Predicted effects of edits to a minibinder against BrxE

The target is the BREX-6 system BrxE protein from Bdellovibrionales: MKKQKAIQAIEQEGILLVYPIKNSPEPDSLWAHLWPRSKMVWEWDADADHKVSDLWLLKEELSRSGKVVYAKWYQNRATFFSQEAFVNMLAFQRSEAPLSPNSQVILEALEMDSPLSTKQLKEIADLQGRDMESTYNRAMKTLWQRLLIVAFGEVEDSSFPSTAVGASRTLFEPLWEQSLAISPEKAEAYLIKKLGVENKFWKFAKKIQATKT

The starting binder is: MKISDEEVEKELEKIRKQVEAQVVEIVEEIGLDPNTSEEDLKVLVMSVFLDYLSDSGLGPEAIEGGDDFVEEAFKEVFKKSKKLFRKVIRKRRR

The predicted pose of the binder on its target:
Amino acid sequence: MKKQKAIQAIEQEGILLVYPIKNSPEPDSLWAHLWPRSKMVWEWDADADHKVSDLWLLKEELSRSGKVVYAKWYQNRATFFSQEAFVNMLAFQRSEAPLSPNSQVILEALEMDSPLSTKQLKEIADLQGRDMESTYNRAMKTLWQRLLIVAFGEVEDSSFPSTAVGASRTLFEPLWEQSLAISPEKAEAYLIKKLGVENKFWKFAKKIQATKT
Amino acid sequence: MKISDEEVEKELEKIRKQVEAQVVEIVEEIGLDPNTSEEDLKVLVMSVFLDYLSDSGLGPEAIEGGDDFVEEAFKEVFKKSKKLFRKVIRKRRR
């Protein structure tokens, strides 16, 4: 099992994508740490090696472990944080900016009852239907970028499970509380030391923080 | 499995549209190199597709190569994503 190796890599680096965006060292990914010499090959290609599906199963297991934090944070891509990196990112990015009505409804539902599936959230927010997909995705993107929601295991609401989403404050309350005690300046120092000033995750975090609206 | 083929196909159609939109956003926002290889674009499309499969509960057994609908959906979305990438790059260069 590669679970302990994956947790160690996430803790060492602070922030990792699950899958790479391209075949390059940045942004860094869990894929690159598990299989540093392998390129990503699609499961239906003739030369498939099943690493895509292995990582798929592993990321689900990691998301429900409570040891690392899974969010669609970096460019709406699946991203893991170490607990310490998550705490400092919460503190650094903390914003008083109001949420849209749709984002607020979703967050309030999750604060009351976490985790929920995408299907359940669309029902609660009255965003079901084909013509509502972009509206739902936009509402969720804001919540993901502000780290107000996380992924946490799966919810079985049909013949097979789907990714479950919960409020960060509800599912990781100790980490949320720790972040309230960290000044933005101390959080910034941690992130620069951990990631480096030229790191793409750090640059993205600064972009989010700068749009404080 | 209790979910009909029709329901799976309908959900995969939603996923294809979401992936296409996300690829466009990433290409526009990150500013991918105009010379990005087809292989590198495939990696991006795969990772985005896998994220939306997770959201929709079309999970590990579909990934294990047992579902022709998932395979066909990926081929279609990748084909469309290549066209969209070229359009975004042309706009940016002009």

Every structure and effect here comes from a computer prediction, and none is measured.

In which direction does V43T+G59S move predicted binding? Downward, so the starting design remains the incumbent, the best so far. Binder V43 rests against target P20, K22 and M40, whereas the more polar threonine keeps only P20. Position 59 just grazes target W56 either way. The lost packing is a plausible cause, but the edits are not separated.

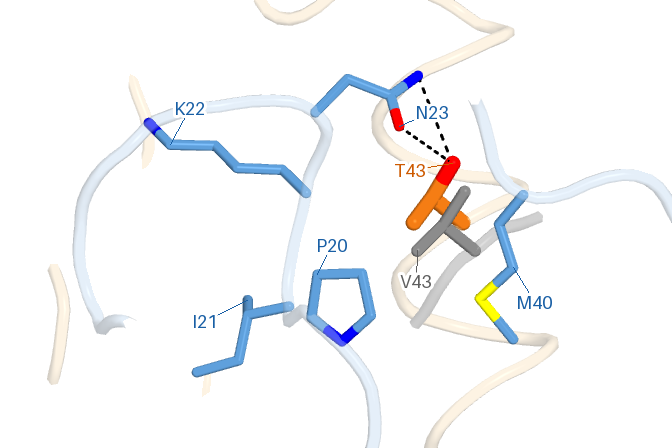
V43T beside target P20, I21, K22, N23 and M40, with the old side chain gray, the new one orange and the target blue. Each close-up shows one of several predicted models, with close polar atoms joined by dashes; the discussion ignores those that don't recur across predictions.

How does L53W change predicted binding? It erodes it badly, and the mutant is dropped. Both leucine and tryptophan lie against target W56, so the larger ring finds no new partner. Elsewhere, binder Q22 loses target N76 and binder I3 loses its packing on target S159, suggesting that the bulk disturbs the wider fit.

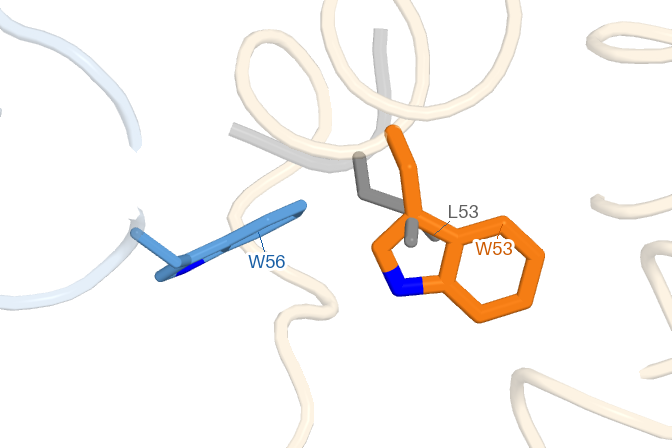
L53W beside target W56.

Suppose the budget covers only mutants predicted to improve binding. Does L53V+E64Y qualify? It doesn't; predicted binding goes down. Valine still meets target W56, and tyrosine turns a glancing contact with target S53 into packing on S53 and L57. The contacts do not explain the decline, though the shorter valine may cover W56 less well.

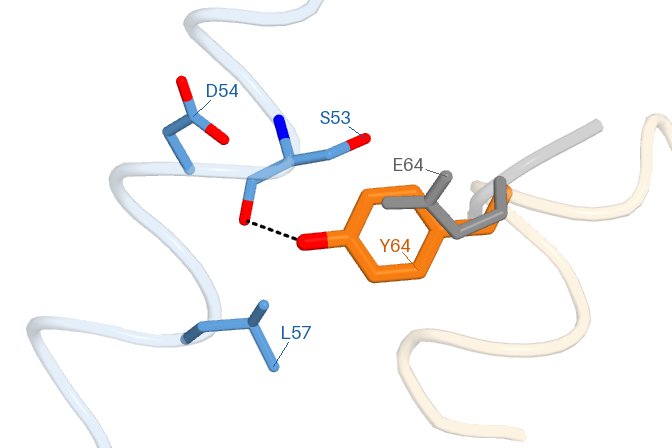
E64Y beside target S53, D54 and L57.

Does D40R+E71Q compromise binding in the model? Yes, severely, and the incumbent stays. Binder D40 lies against target K22 and hydrogen-bonds to the backbone of target N23, while binder E71 touches target W44. The mutant cannot be placed reliably, so its contacts are unknown. Arginine near a lysine could be repelled, but neither edit is tested alone.

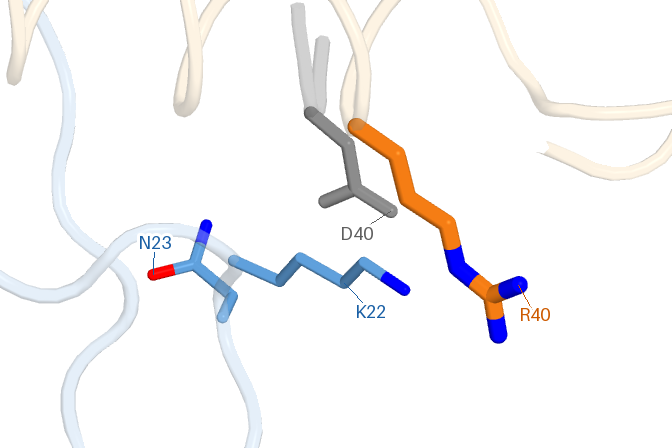
D40R beside target K22 and N23.

True or false: A62M strengthens predicted binding. False; it is essentially unchanged, and the edit is not kept. Alanine only brushes target W44, whereas methionine reaches target F160, and binder I63 gains contact with W44. Added hydrophobic contact does not automatically bring an advantage.

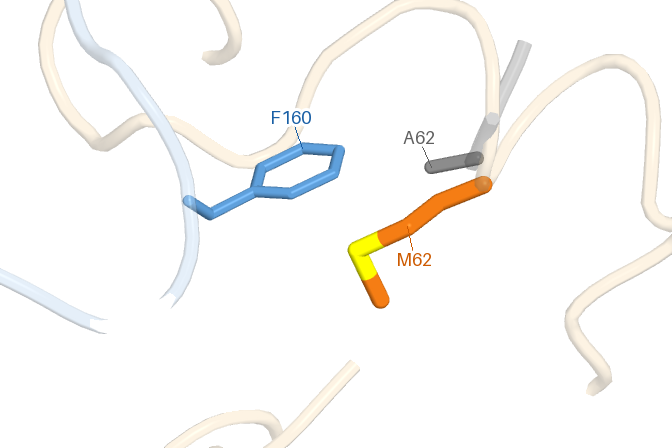
A62M beside target F160.

Which way does predicted binding go with I3Y+L44I? Downward, leaving the incumbent in place. Tyrosine keeps binder I3's packing on target S159 and F160 but loses its backbone hydrogen bond to S159. Position 44 moves from grazing target I21 to packing against it with a backbone hydrogen bond. Meanwhile, binder Q22, D40 and S47 lose hydrogen bonds to target N76, N23 and R77 respectively, which may outweigh that gain.

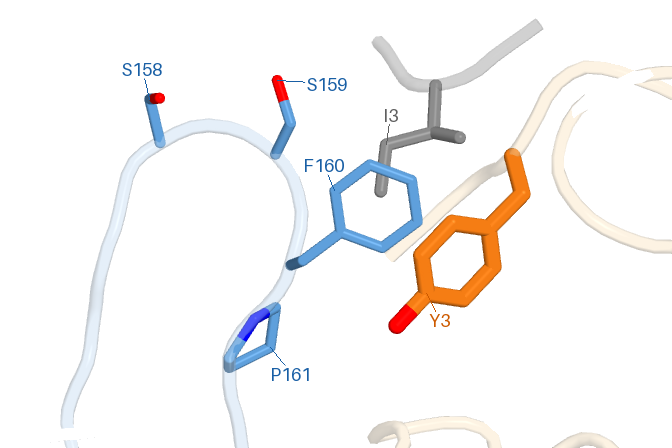
I3Y beside target S158, S159, F160 and P161.

What does Q22E+F74H do to predicted binding? It erodes it sharply, and both edits are discarded. Glutamate keeps the glutamine's contacts with target N76 and adds a salt bridge to target R77. Histidine still touches target W42, as phenylalanine does, but binder L50 loses that tryptophan. A more polar ring may weaken this hydrophobic cluster, although either edit could be responsible.

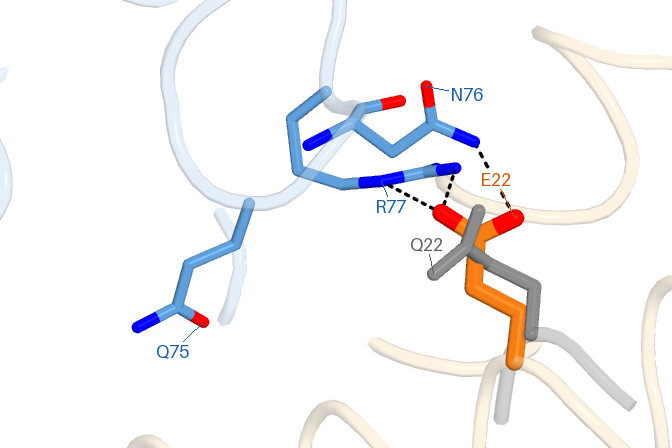
Q22E beside target Q75, N76 and R77.

Does L44I alone earn a place among mutants predicted to improve binding? It doesn't; predicted binding falls. Isoleucine again makes closer contact with target I21 than leucine does, and again binder Q22 and S47 lose hydrogen bonds to target N76 and R77. Branching near the backbone may shift the binder's second helix. This edit could therefore account for the decline of I3Y+L44I.

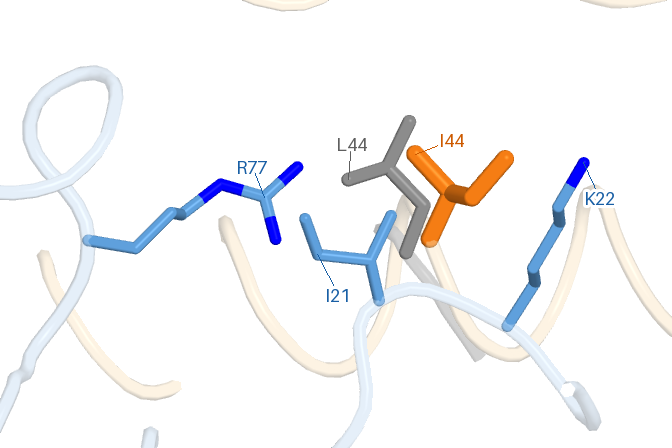
L44I beside target I21, K22 and R77.

Is Q18N expected to compromise binding? No, it is predicted to strengthen it, and this mutant becomes the incumbent. Like glutamine, asparagine at this first-helix position hydrogen-bonds to target E133 and N137. Binder Q22 switches its hydrogen bond from target N76 to R77, and binder I3 and L58 leave target F160. The shorter amide may seat the helix better, though the contacts give no clear explanation.

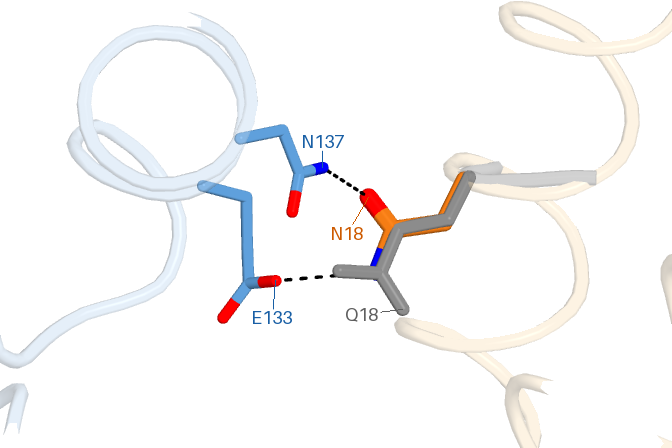
Q18N beside target E133 and N137.

True or false: L58M+P60E strengthens predicted binding. False; it gets weaker, and the Q18N incumbent stands. Binder loop position 58 has no consistent target contact with either side chain. P60, in the third helix, sits against target W56, which glutamate hardly reaches. Losing proline's rigid, nonpolar ring is a plausible but unisolated cause.

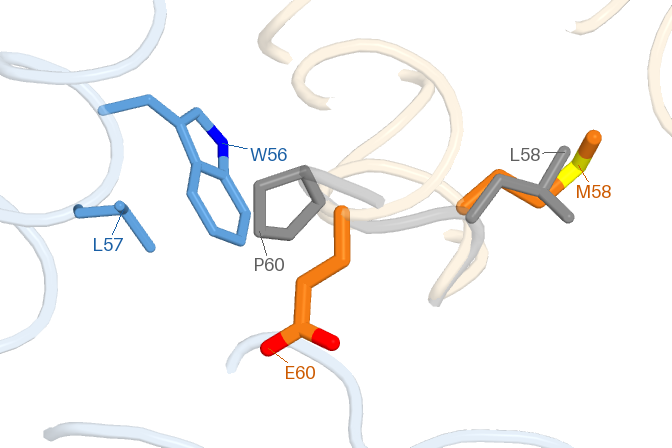
P60E and L58M with target W56 and L57.

In which direction does N18E+F74K shift predicted binding? Steeply downward, so neither edit is kept. Glutamate retains the hydrogen bond to target N137 but loses the one to E133, which carries the same charge. Lysine touches target W44 as well as phenylalanine's partner W42, yet binder L50 loses W42, as it does in the F74H mutant. Both new charges may be poorly placed.

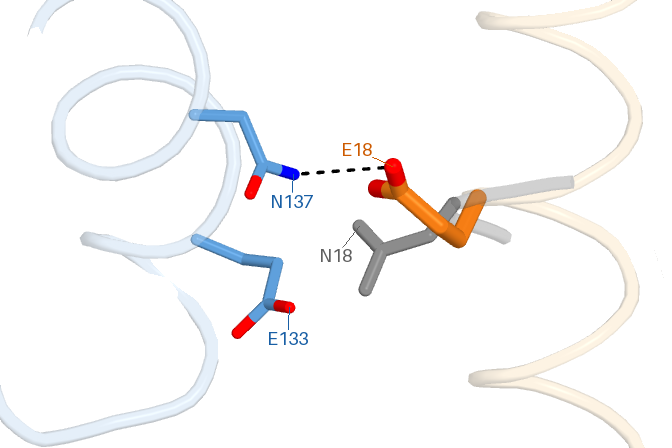
N18E beside target E133 and N137.

How does D55F+S56Y change predicted binding? It boosts it, and both edits join Q18N in the incumbent. At the end of the binder's second helix, phenylalanine trades aspartate's salt bridge with target K72 for packing against target K72, W144, A151, T163 and V165, plus a backbone hydrogen bond to target T118. Serine only skims target S162, whereas tyrosine lies against target T118, K122 and E133 and hydrogen-bonds to the last two. The rings appear to fill unused space, and the credit belongs to the pair.

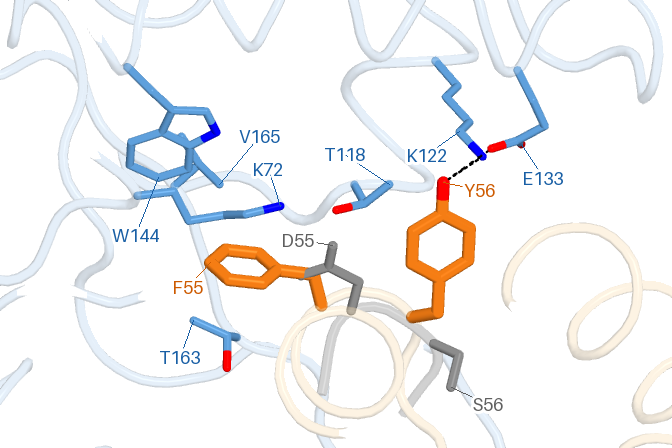
D55F and S56Y among target K72, T118, K122, E133, W144, T163 and V165.

If only predicted improvements are worth making, does M46K qualify? It doesn't; predicted binding drops far below the incumbent's. Binder M46 nestles against target M40, V41 and W42. Lysine keeps M40 and W42 and hydrogen-bonds to the V41 backbone, but binder K42 loses its salt bridge to target D45. Putting a charge in this hydrophobic patch probably costs more than the hydrogen bond returns.

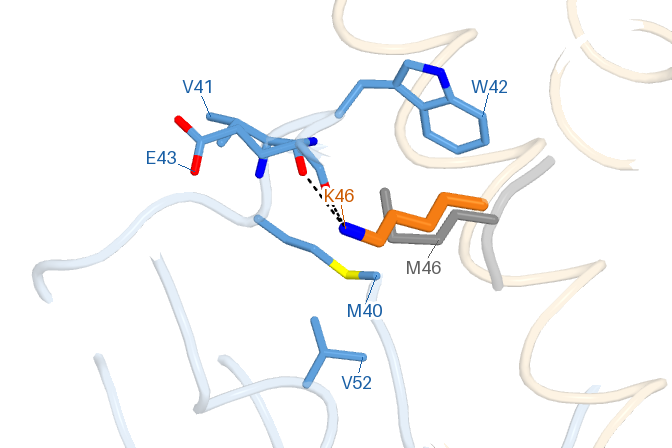
M46K beside target M40, V41, W42, E43 and V52.

Does M46K+S54A compromise predicted binding? Yes, though less than M46K alone, and the incumbent holds. Lysine again gives up methionine's packing on target V41. Alanine keeps serine's contact with target W56 and its backbone bond to target T163, but loses the side-chain hydrogen bonds to target K59 and T163. The contacts do not explain why the decline is milder.

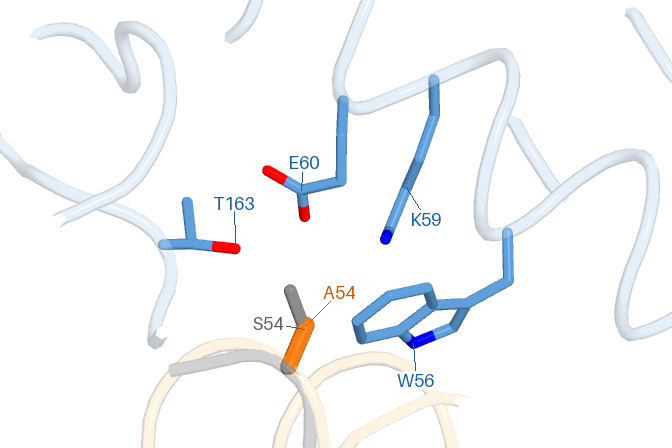
S54A beside target W56, K59, E60 and T163.

True or false: M46K+F74M strengthens predicted binding. False; it gets much weaker, and the mutant is rejected. Lysine exchanges packing on target V41 for W44, bonds to the V41 and W42 backbones and forms a salt bridge with target D49. Methionine at 74 keeps target W42 and adds W44. Binder K14, E39 and D40, however, lose contacts elsewhere. Even with an acidic partner, lysine seems a poor substitute at 46.

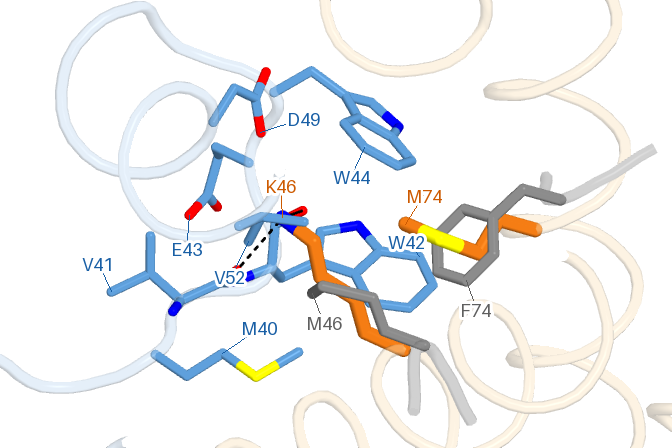
M46K and F74M among target M40, V41, W42, E43, W44, D49 and V52.

Which way does E29Q+L44F move predicted binding? Far downward, and the incumbent is retained. Binder E29 touches target Q75 and forms a salt bridge with target K207, and neutral glutamine holds neither. In the incumbent, L44 packs against target I21 and shares a backbone hydrogen bond with it, but phenylalanine leaves I21 for target R77. Binder Q22 also loses target N76. Either the missing charge or the added bulk could be responsible.

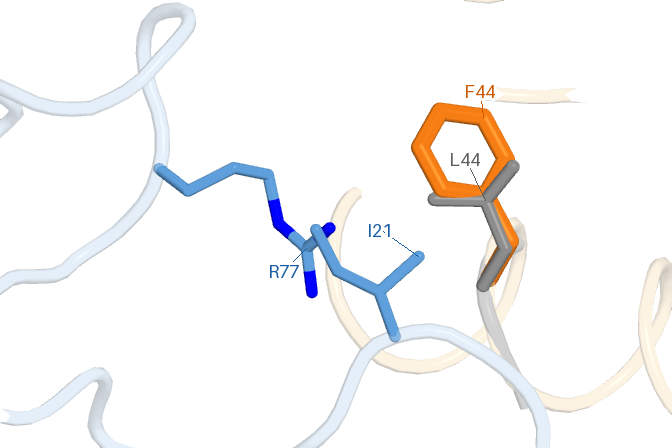
L44F beside target I21 and R77.

The best design overall carries Q18N+D55F+S56Y, with a confidently modelled interface and predicted binding far better than at the start: MKISDEEVEKELEKIRKNVEAQVVEIVEEIGLDPNTSEEDLKVLVMSVFLDYLSFYGLGPEAIEGGDDFVEEAFKEVFKKSKKLFRKVIRKRRR

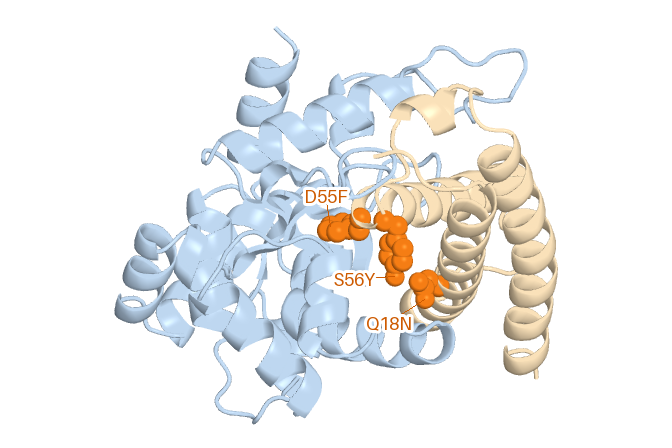
The whole final complex, with the target pale blue, the binder pale orange and the side chains that differ from the start as orange spheres.

The predictions favor a hydrophobic second helix, with binder V43 and L44 against target P20 to K22, and M46, F49, L50 and L53 against target W42 and W56, supported by binder P60 and F74. They favor aromatic rings together at binder 55 and 56, one reaching toward target W144 and the other bonding to target K122 and E133. Among polar positions, they favor a short neutral amide at binder 18, facing target E133 and N137. The best design also keeps binder E29, D40 and D51 opposite target K207, K22 and R77.

The predictions disfavor lysine at binder 46, tryptophan at 53 and isoleucine at 44. Replacing binder F74 also looks risky, although it is only tried alongside other edits. Extra contacts are a poor guide on their own, since several mutants add a salt bridge or new packing while predicted binding falls.